Researcher: The target is a toxin from Oricola sp.: MAKYQFSKLAERDLEDIADYTVMNFGVFKTREYKALLIQSAKTAANFPSIGRPYTTEHGRIFQRFNVGRHVLFYQPTEQGIFIVRVLHLMMDFDQYLD

The starting antibody Fv, with heavy (HC) and light (LC) chains each numbered sequentially, is: VH: QVQLQESGPGLVAPSQSLSITCTVSGFSLTAYWVNWVRQPPGKGLEWLGMIVGEDLTLYNSALKSRLSISKDNSKSQVFLKMNSLHTDDTARYYCARQYEDTLDYWGQGTTLTVSS VL: DIVLTQSPASLSASVGETVTITCRASGNVYGPLAWYQQKQGKSPQLLVYYANKLADGVPSRFSGSGSGTQYSLKINSLQPDDFGSYYCQHSDVFTTTFGGGTKLEIK

In silico complex, binder last:
């Protein structure tokens, strides 16, 4: 079974998303959004090419996959994917990927 | 080569149940998510719900108590069930493939008429 | 929930004219805003995603613009095949919402 792993920064991103979502939308909607992010991570792990290539200004290469208000940034691995960051659509991505 | 095709009963009496099948080809249901959208005659588009991966289904909150969406990956089929039909449920029903947050391919739709 | 209000509800125009259709959101749109075309008797088709990106195969005479709560679809030099209905769409994590539609008719 393909595996997905979150970086330490991506785990912090998920915690920040959960805190924001609970505060603004409540526990039930936070649970639904968490499930959506996890299902998207599972999809990308099973089909790493489902994302689109993203290259930073400094030439670092990632796959990106949009989920709700956020973007999964990941790199393929031998067993699935490594999720580097989970960033809001409105962020300047290169500040957080370089 | 991506195709979606809906098939349903056409005519159903009020208070009965609707079952519509969306058969897909050219893509895997394990990679892409599918939405259901309906359009009453002469009116706009209304989102009904979607199936996300294997474990998550989201519904239009106004219709949630009457809707069920499921799939069979091996048959390349997505199913919409709606209970307790009203004449207001008369519409054309579409399935559409979601990539990220947009509906990039749509079926031709199937018409449901709810009439006694 | 975000409500999308399209205007005008209907519009008559001649081949060769330029038209603009608007979509106003009741609050800021953080997810992608998309536009769909539905020709008479056919299924909707994706025209624009992320407010201003054209879907594959869409002619460059279509353009989308806007941010925040105000979005527009512009069609330059109308062709006979452009008549039909247009819908804006926003997807939130929890729901997908369509605008009420704009019917574009030949004058």
């Amino acid at each position: 079974m393909a595996k997905y792993q979150f970086s330490k920064l991506a785990e912090r991103d998920l915690e920040d998303i959960a805190d924001y979502t609970v505060m603004n939308f409540g526990v039930f909607k936070t649970r639904e959004y968490k499930a959506l992010l996890i299902q998207s991570a599972k999809t990308a792990a099973n089909f790493p090419s489902i994302g689109r290539p993203y290259t930073t200004e400094h030439g670092r290469i990632f796959q990106r996959f949009n989920v709700g208000r956020h973007v999964l940034f990941y790199q393929p691995t031998e067993q699935g994917i490594f999720i580097v960051r989970v960033l809001h659509l409105m962020m300047d991505f290169d500040q957080y990927l370089d | 080569q991506v195709q979606l095709q809906e098939s349903g009963p056409g005519l159903v009496a009020p208070s009965q149940s609707l079952s519509i099948t969306c058969t897909v080809s050219g893509f895997s249901l394990t990679a892409y998510w599918v939405n259901w959208v309906r359009q009453p005659p002469g009116k706009g588009l209304e989102w009904l719900g979607m199936i996300v991966g294997e474990d998550l289904t989201l519904y239009n909150s106004a219709l949630k108590s009457r809707l069920s969406i499921s799939k069979d990956n091996s048959k390349s089929q997505v199913f919409l069930k709606m209970n307790s039909l009203h004449t207001d449920d008369t519409a054309r029903y579409y399935c559409a493939r979601q990539y990220e947050d947009t509906l990039d391919y749509w079926g031709q739709g199937t018409t449901l008429t709810v009439s006694s | 929930d975000i409500v999308l209000t399209q205007s005008p509800a209907s519009l008559s125009a001649s081949v060769g004219e330029t038209v603009t259709i608007t979509c106003r959101a009741s609050g800021n749109v953080y997810g992608p805003l998309a536009w769909y075309q539905q020709k008479q008797g056919k299924s909707p088709q994706l025209l624009v995603y992320y407010a201003n990106k054209l879907a594959d195969g869409v002619p460059s005479r279509f353009s989308g613009s806007g941010s925040g709560t105000q979005y527009s679809l512009k069609i330059n030099s109308l062709q006979p095949d452009d008549f039909g209905s247009y819908y804006c769409q926003h997807s939130d994590v929890f729901t997908t919402t369509f605008g009420g539609g704009t019917k574009l008719e030949i004058k």

Modeller: All structures and outcomes here are computed predictions, plausible but unconfirmed by measurement.

Researcher: What does HC W33→G + HC E100→Q + HC D101→Q + LC V93→N do?

Modeller: It is predicted to be severely damaging. Originally, HC W33 rests against target L36 and S40, HC E100 forms a salt bridge with target R52, HC D101 hydrogen-bonds to target G68's backbone, and LC V93 meets target Y33. The variant has no reliable placement, and no single replacement can be blamed.

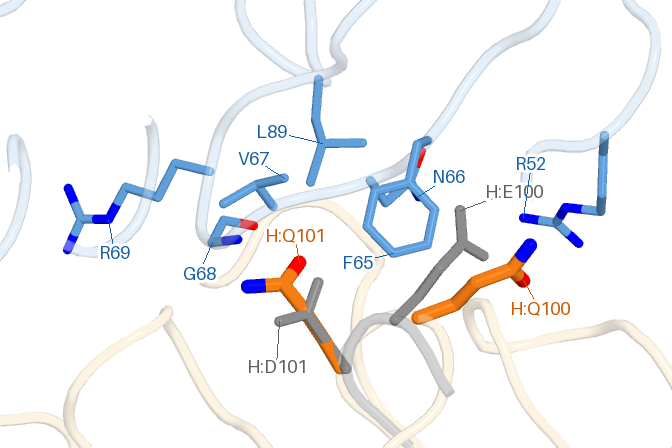
HC E100→Q + HC D101→Q overlaid on the earlier pose near target R52, N66 and G68, with old side chains gray, new ones orange and target residues blue. Only one of the repeated predictions is pictured each time, with dashes for its possible hydrogen bonds; the text counts only contacts that most of the models share.

Researcher: And HC T30→S + HC V52→Y + HC E100→R + LC Y50→L?

Modeller: Also very damaging in the prediction, with no convincing pose. Arginine at HC 100 would face target R52, probably turning attraction into repulsion. Leucine also cannot reproduce LC Y50's hydrogen bond to target N66.

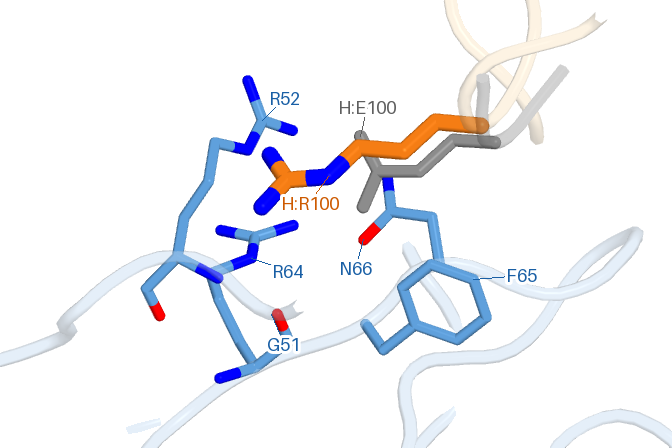
HC E100→R overlaid on the earlier pose near target R52, F65 and N66.

Researcher: What about LC V93→E alone?

Modeller: This is predicted to be strongly advantageous and becomes the working design. Glutamate keeps valine's contact with target Y33 and adds packing and a salt bridge with target R69. That charge pairing likely drives the gain. Elsewhere, HC L58 reaches target E32 and the light chain gains contact with target L89 and M90, although heavy-chain hydrogen bonds to target Q39 disappear.

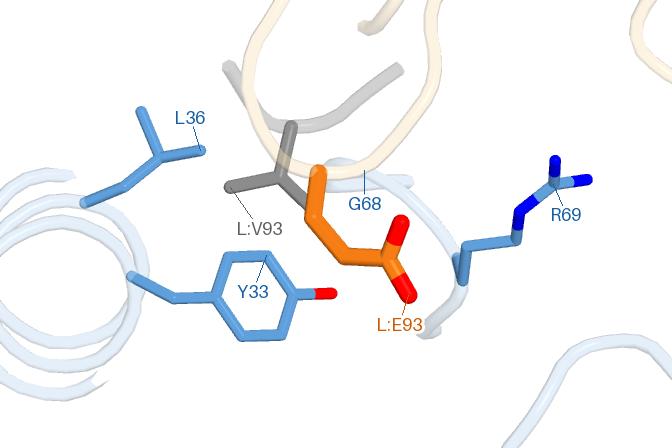
LC V93→E beside target Y33, L36 and R69.

Researcher: How does HC W33→F fare?

Modeller: It is predicted to be tolerated, without benefit, so tryptophan stays. Tryptophan covers target L36, Q39 and S40, whereas phenylalanine lies against only Q39. A smaller aromatic ring seems sufficient on this helix.

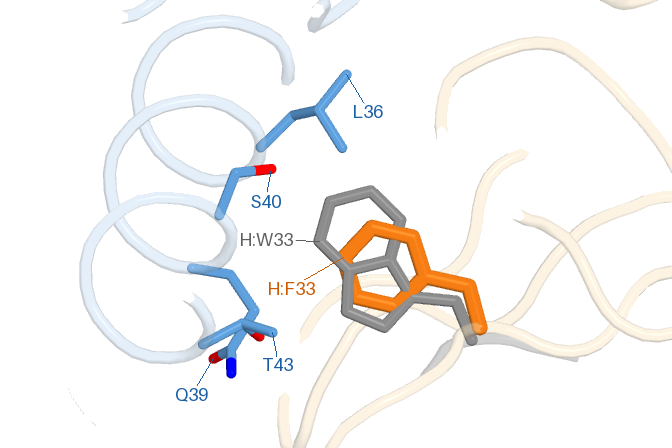
HC W33→F beside target L36, Q39 and S40.

Researcher: What about HC V52→I + HC D55→E + HC L56→Y + LC V29→R?

Modeller: The prediction is severe damage, with no dependable pose. HC V52 and HC L56 sit on the target helix around L36, while HC D55 and LC V29 only graze the toxin. Every replacement is larger, so crowding is possible.

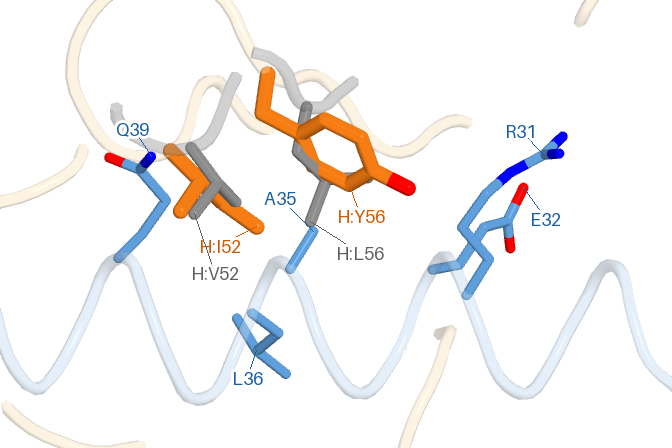
HC L56→Y + HC V52→I near target A35, L36 and Q39.

Researcher: And HC W33→S + HC L56→Y + LC V29→W + LC Y30→W?

Modeller: That design is predicted to be highly damaging, and it docks differently. LC 30 leaves target R69, H88, L89 and M90 for V22 and M23, while HC 33 moves from around target L36 to F28. Changing both aromatic contacts may undermine the original orientation.

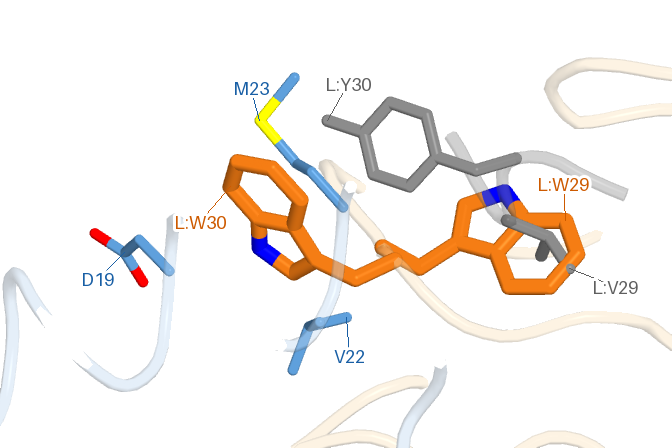
LC Y30→W + LC V29→W near target D19, V22 and M23, with the old binder overlaid on the new pose.

Researcher: What comes of HC A31→G + LC V29→T + LC Y30→G + LC Y49→K?

Modeller: It is modelled as tolerated but no better, so the working design stands. Glycine gives up LC Y30's broad packing, and LC 49 loses target R52. New hydrogen bonds may compensate: one from LC T29's backbone to target R69, another from HC W33 to target T43.

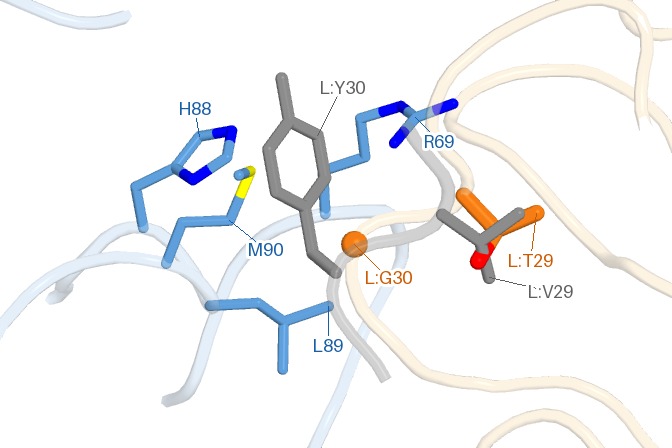
LC Y30→G + LC V29→T beside target R69, H88, L89 and M90.

Researcher: What about HC D101→N + HC T102→Y?

Modeller: The pair is predicted to be advantageous, and both carry forward. In the working design, HC D101 only brushes target N66; neutral asparagine restores the hydrogen bond to target G68's backbone. HC 102 makes no stable contact either way. LC Y50 regains its hydrogen bond to target N66, while LC Y49 loses target R52. Neither replacement's share is isolated.

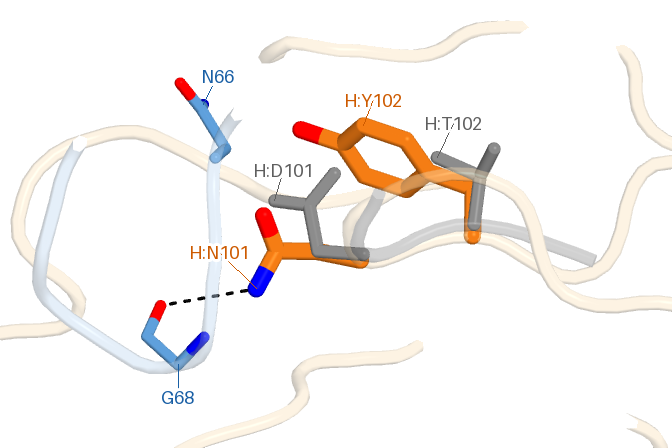
HC D101→N + HC T102→Y with target N66 and G68.

Researcher: How does HC T30→D + HC V52→D + LC P32→W + LC Y50→E compare?

Modeller: It is expected to be very damaging, leaving no trustworthy pose. Aspartate puts a charge where HC V52 meets hydrophobic target L36. Tryptophan adds bulk where LC P32 meets target L89, and LC Y50's ring against target R52 and N66 is removed. Any of these could contribute.

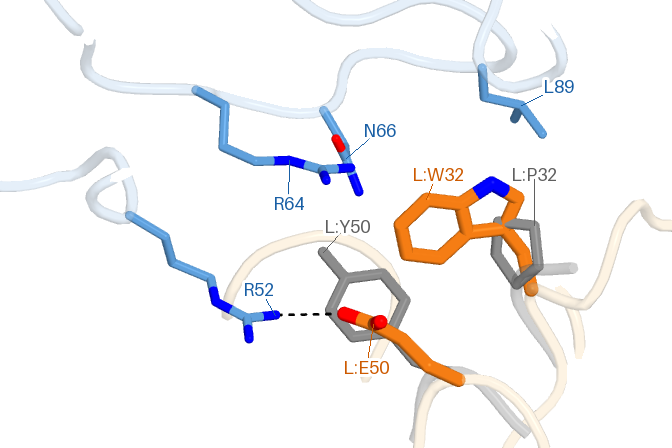
LC P32→W + LC Y50→E near target R52, N66 and L89.

Researcher: And HC T30→S + HC A31→L + HC E100→R + LC F94→Y?

Modeller: Severe damage is predicted, again without a settled pose. Arginine replaces the acidic partner of target R52, so repulsion is once more a suspect. However, HC A31 against target F47 and LC F94 against target F25 and K29 change too.

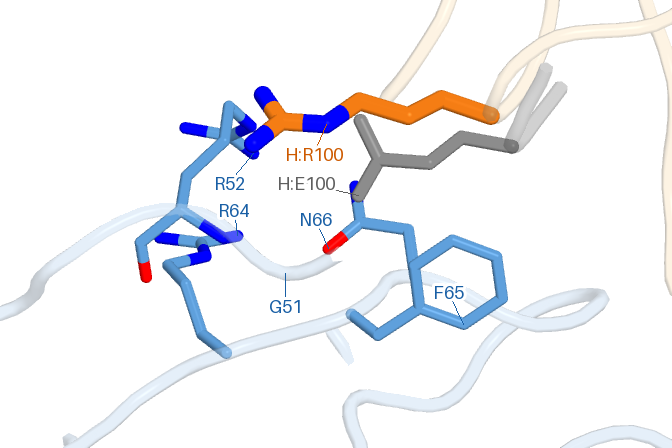
HC E100→R superimposed on the earlier pose beside target R52, R64 and N66.

Researcher: What does HC W33→F + LC E93→V do?

Modeller: It is predicted to be damaging. Valine still contacts target Y33 but cannot form the salt bridge with target R69, and HC F33 lies against target L36 and Q39. Since HC W33→F alone is tolerated in an earlier design, losing the glutamate is the likelier cause.

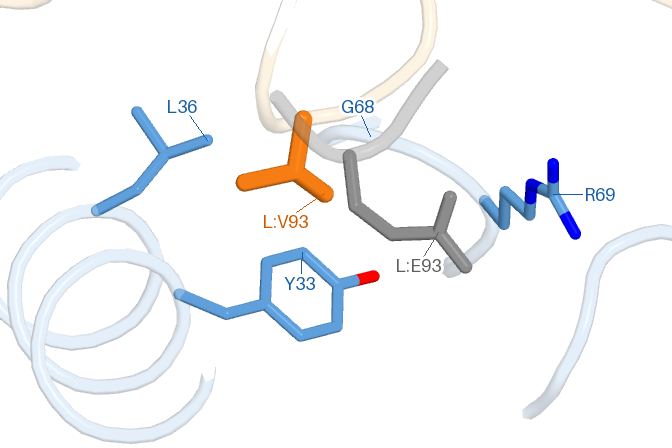
LC E93→V beside target Y33, L36 and R69.

Researcher: What about HC T30→E + LC P32→A + LC K53→N + LC S91→T?

Modeller: These are predicted to be advantageous, and all four enter the working design. The longer HC E30 settles against target F47, which threonine only skims. LC A32 loosens contact with target L89, LC 53 still has no stable partner, and LC 91 remains marginal at target G68. The contacts explain the gain only partly.

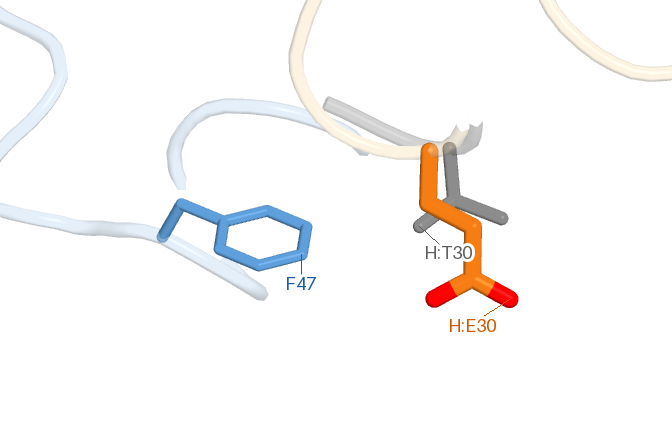
HC T30→E beside target F47.

Researcher: And HC W33→F + HC D55→G?

Modeller: The pair is tolerated in the prediction, with no real change, and is not kept. Phenylalanine retains target L36 but loses S40, while HC 55 has no lasting contact before or after. HC E54 gains a salt bridge with target K42, possibly offsetting lost packing.

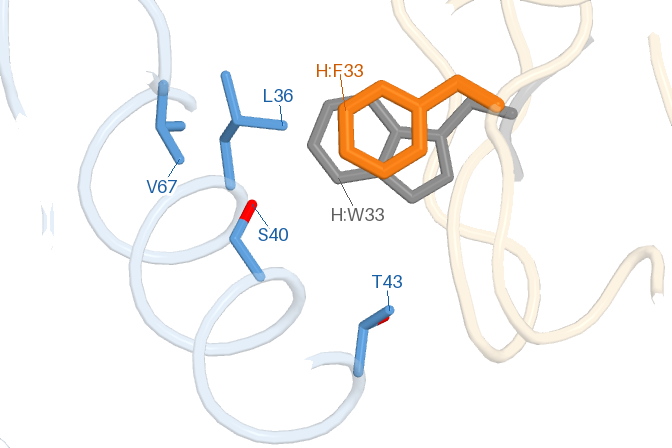
HC W33→F near target L36, S40 and T43.

Researcher: How about HC E30→L + HC E100→Q + HC N101→Q + LC E93→G?

Modeller: This design is predicted to be damaging. HC L30 still meets target F47, and both glutamines hydrogen-bond to the target backbone. But the salt bridges to target R52 and R69 vanish, along with some packing, suggesting that neutral hydrogen bonds cannot cover those losses.

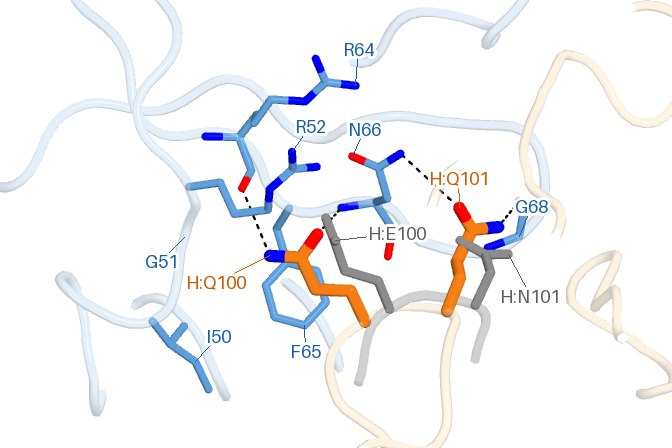
HC E100→Q + HC N101→Q beside target R52, R64, N66 and G68.

Researcher: And HC Y32→I + HC G53→A + HC D55→N + HC L56→I?

Modeller: It is modelled as damaging. HC 32 loses target I50, HC 56 trades target L36 for Q39, and HC W33 slips off target S40. HC A53 adds contact with target Q39, apparently too little to replace the hydrophobic packing.

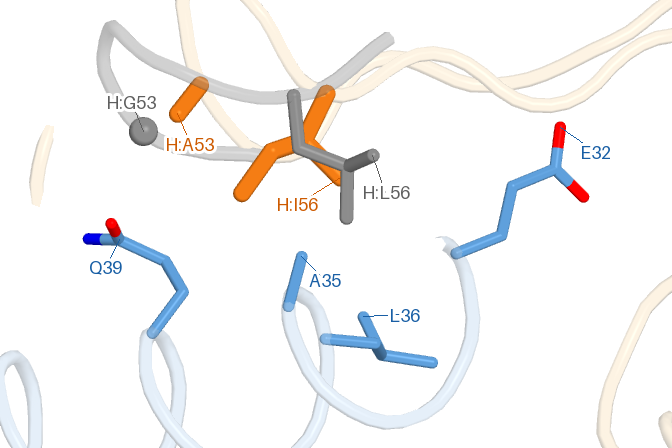
HC L56→I + HC G53→A near target A35, L36 and Q39.

Researcher: Which design is best overall?

Modeller: The one carrying HC T30→E + HC D101→N + HC T102→Y + LC P32→A + LC K53→N + LC S91→T + LC V93→E. It is predicted to be far better than the start, with a confidently modelled interface: VH: QVQLQESGPGLVAPSQSLSITCTVSGFSLEAYWVNWVRQPPGKGLEWLGMIVGEDLTLYNSALKSRLSISKDNSKSQVFLKMNSLHTDDTARYYCARQYENYLDYWGQGTTLTVSS VL: DIVLTQSPASLSASVGETVTITCRASGNVYGALAWYQQKQGKSPQLLVYYANNLADGVPSRFSGSGSGTQYSLKINSLQPDDFGSYYCQHTDEFTTTFGGGTKLEIK

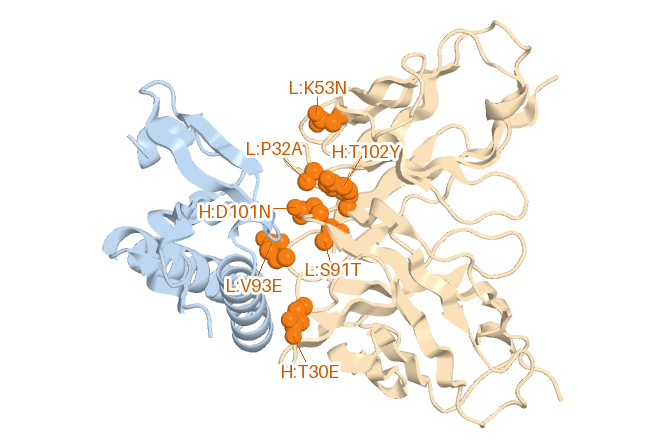
The final complex, with the target pale blue, the binder pale orange and side chains that differ from the start as orange spheres.

Researcher: What does this target want from a binder?

Modeller: The predictions favor glutamates facing two target arginines: LC E93 at R69, the best-supported gain, and HC E100 at R52. They also favor hydrogen bonds from HC N101 to target G68's backbone and from LC Y50 to target N66, although those positions change only in combinations.

Around these, the favored designs have hydrophobic packing: tryptophan or phenylalanine at HC 33, with HC V52 and HC L56, around target L36; HC Y32 and HC Y99 on target I50; and LC F94 on target F25. The predictions argue against combinations that neutralize or reverse the two acidic anchors, strip the ring from HC 33, or bring charge or bulk to HC 52.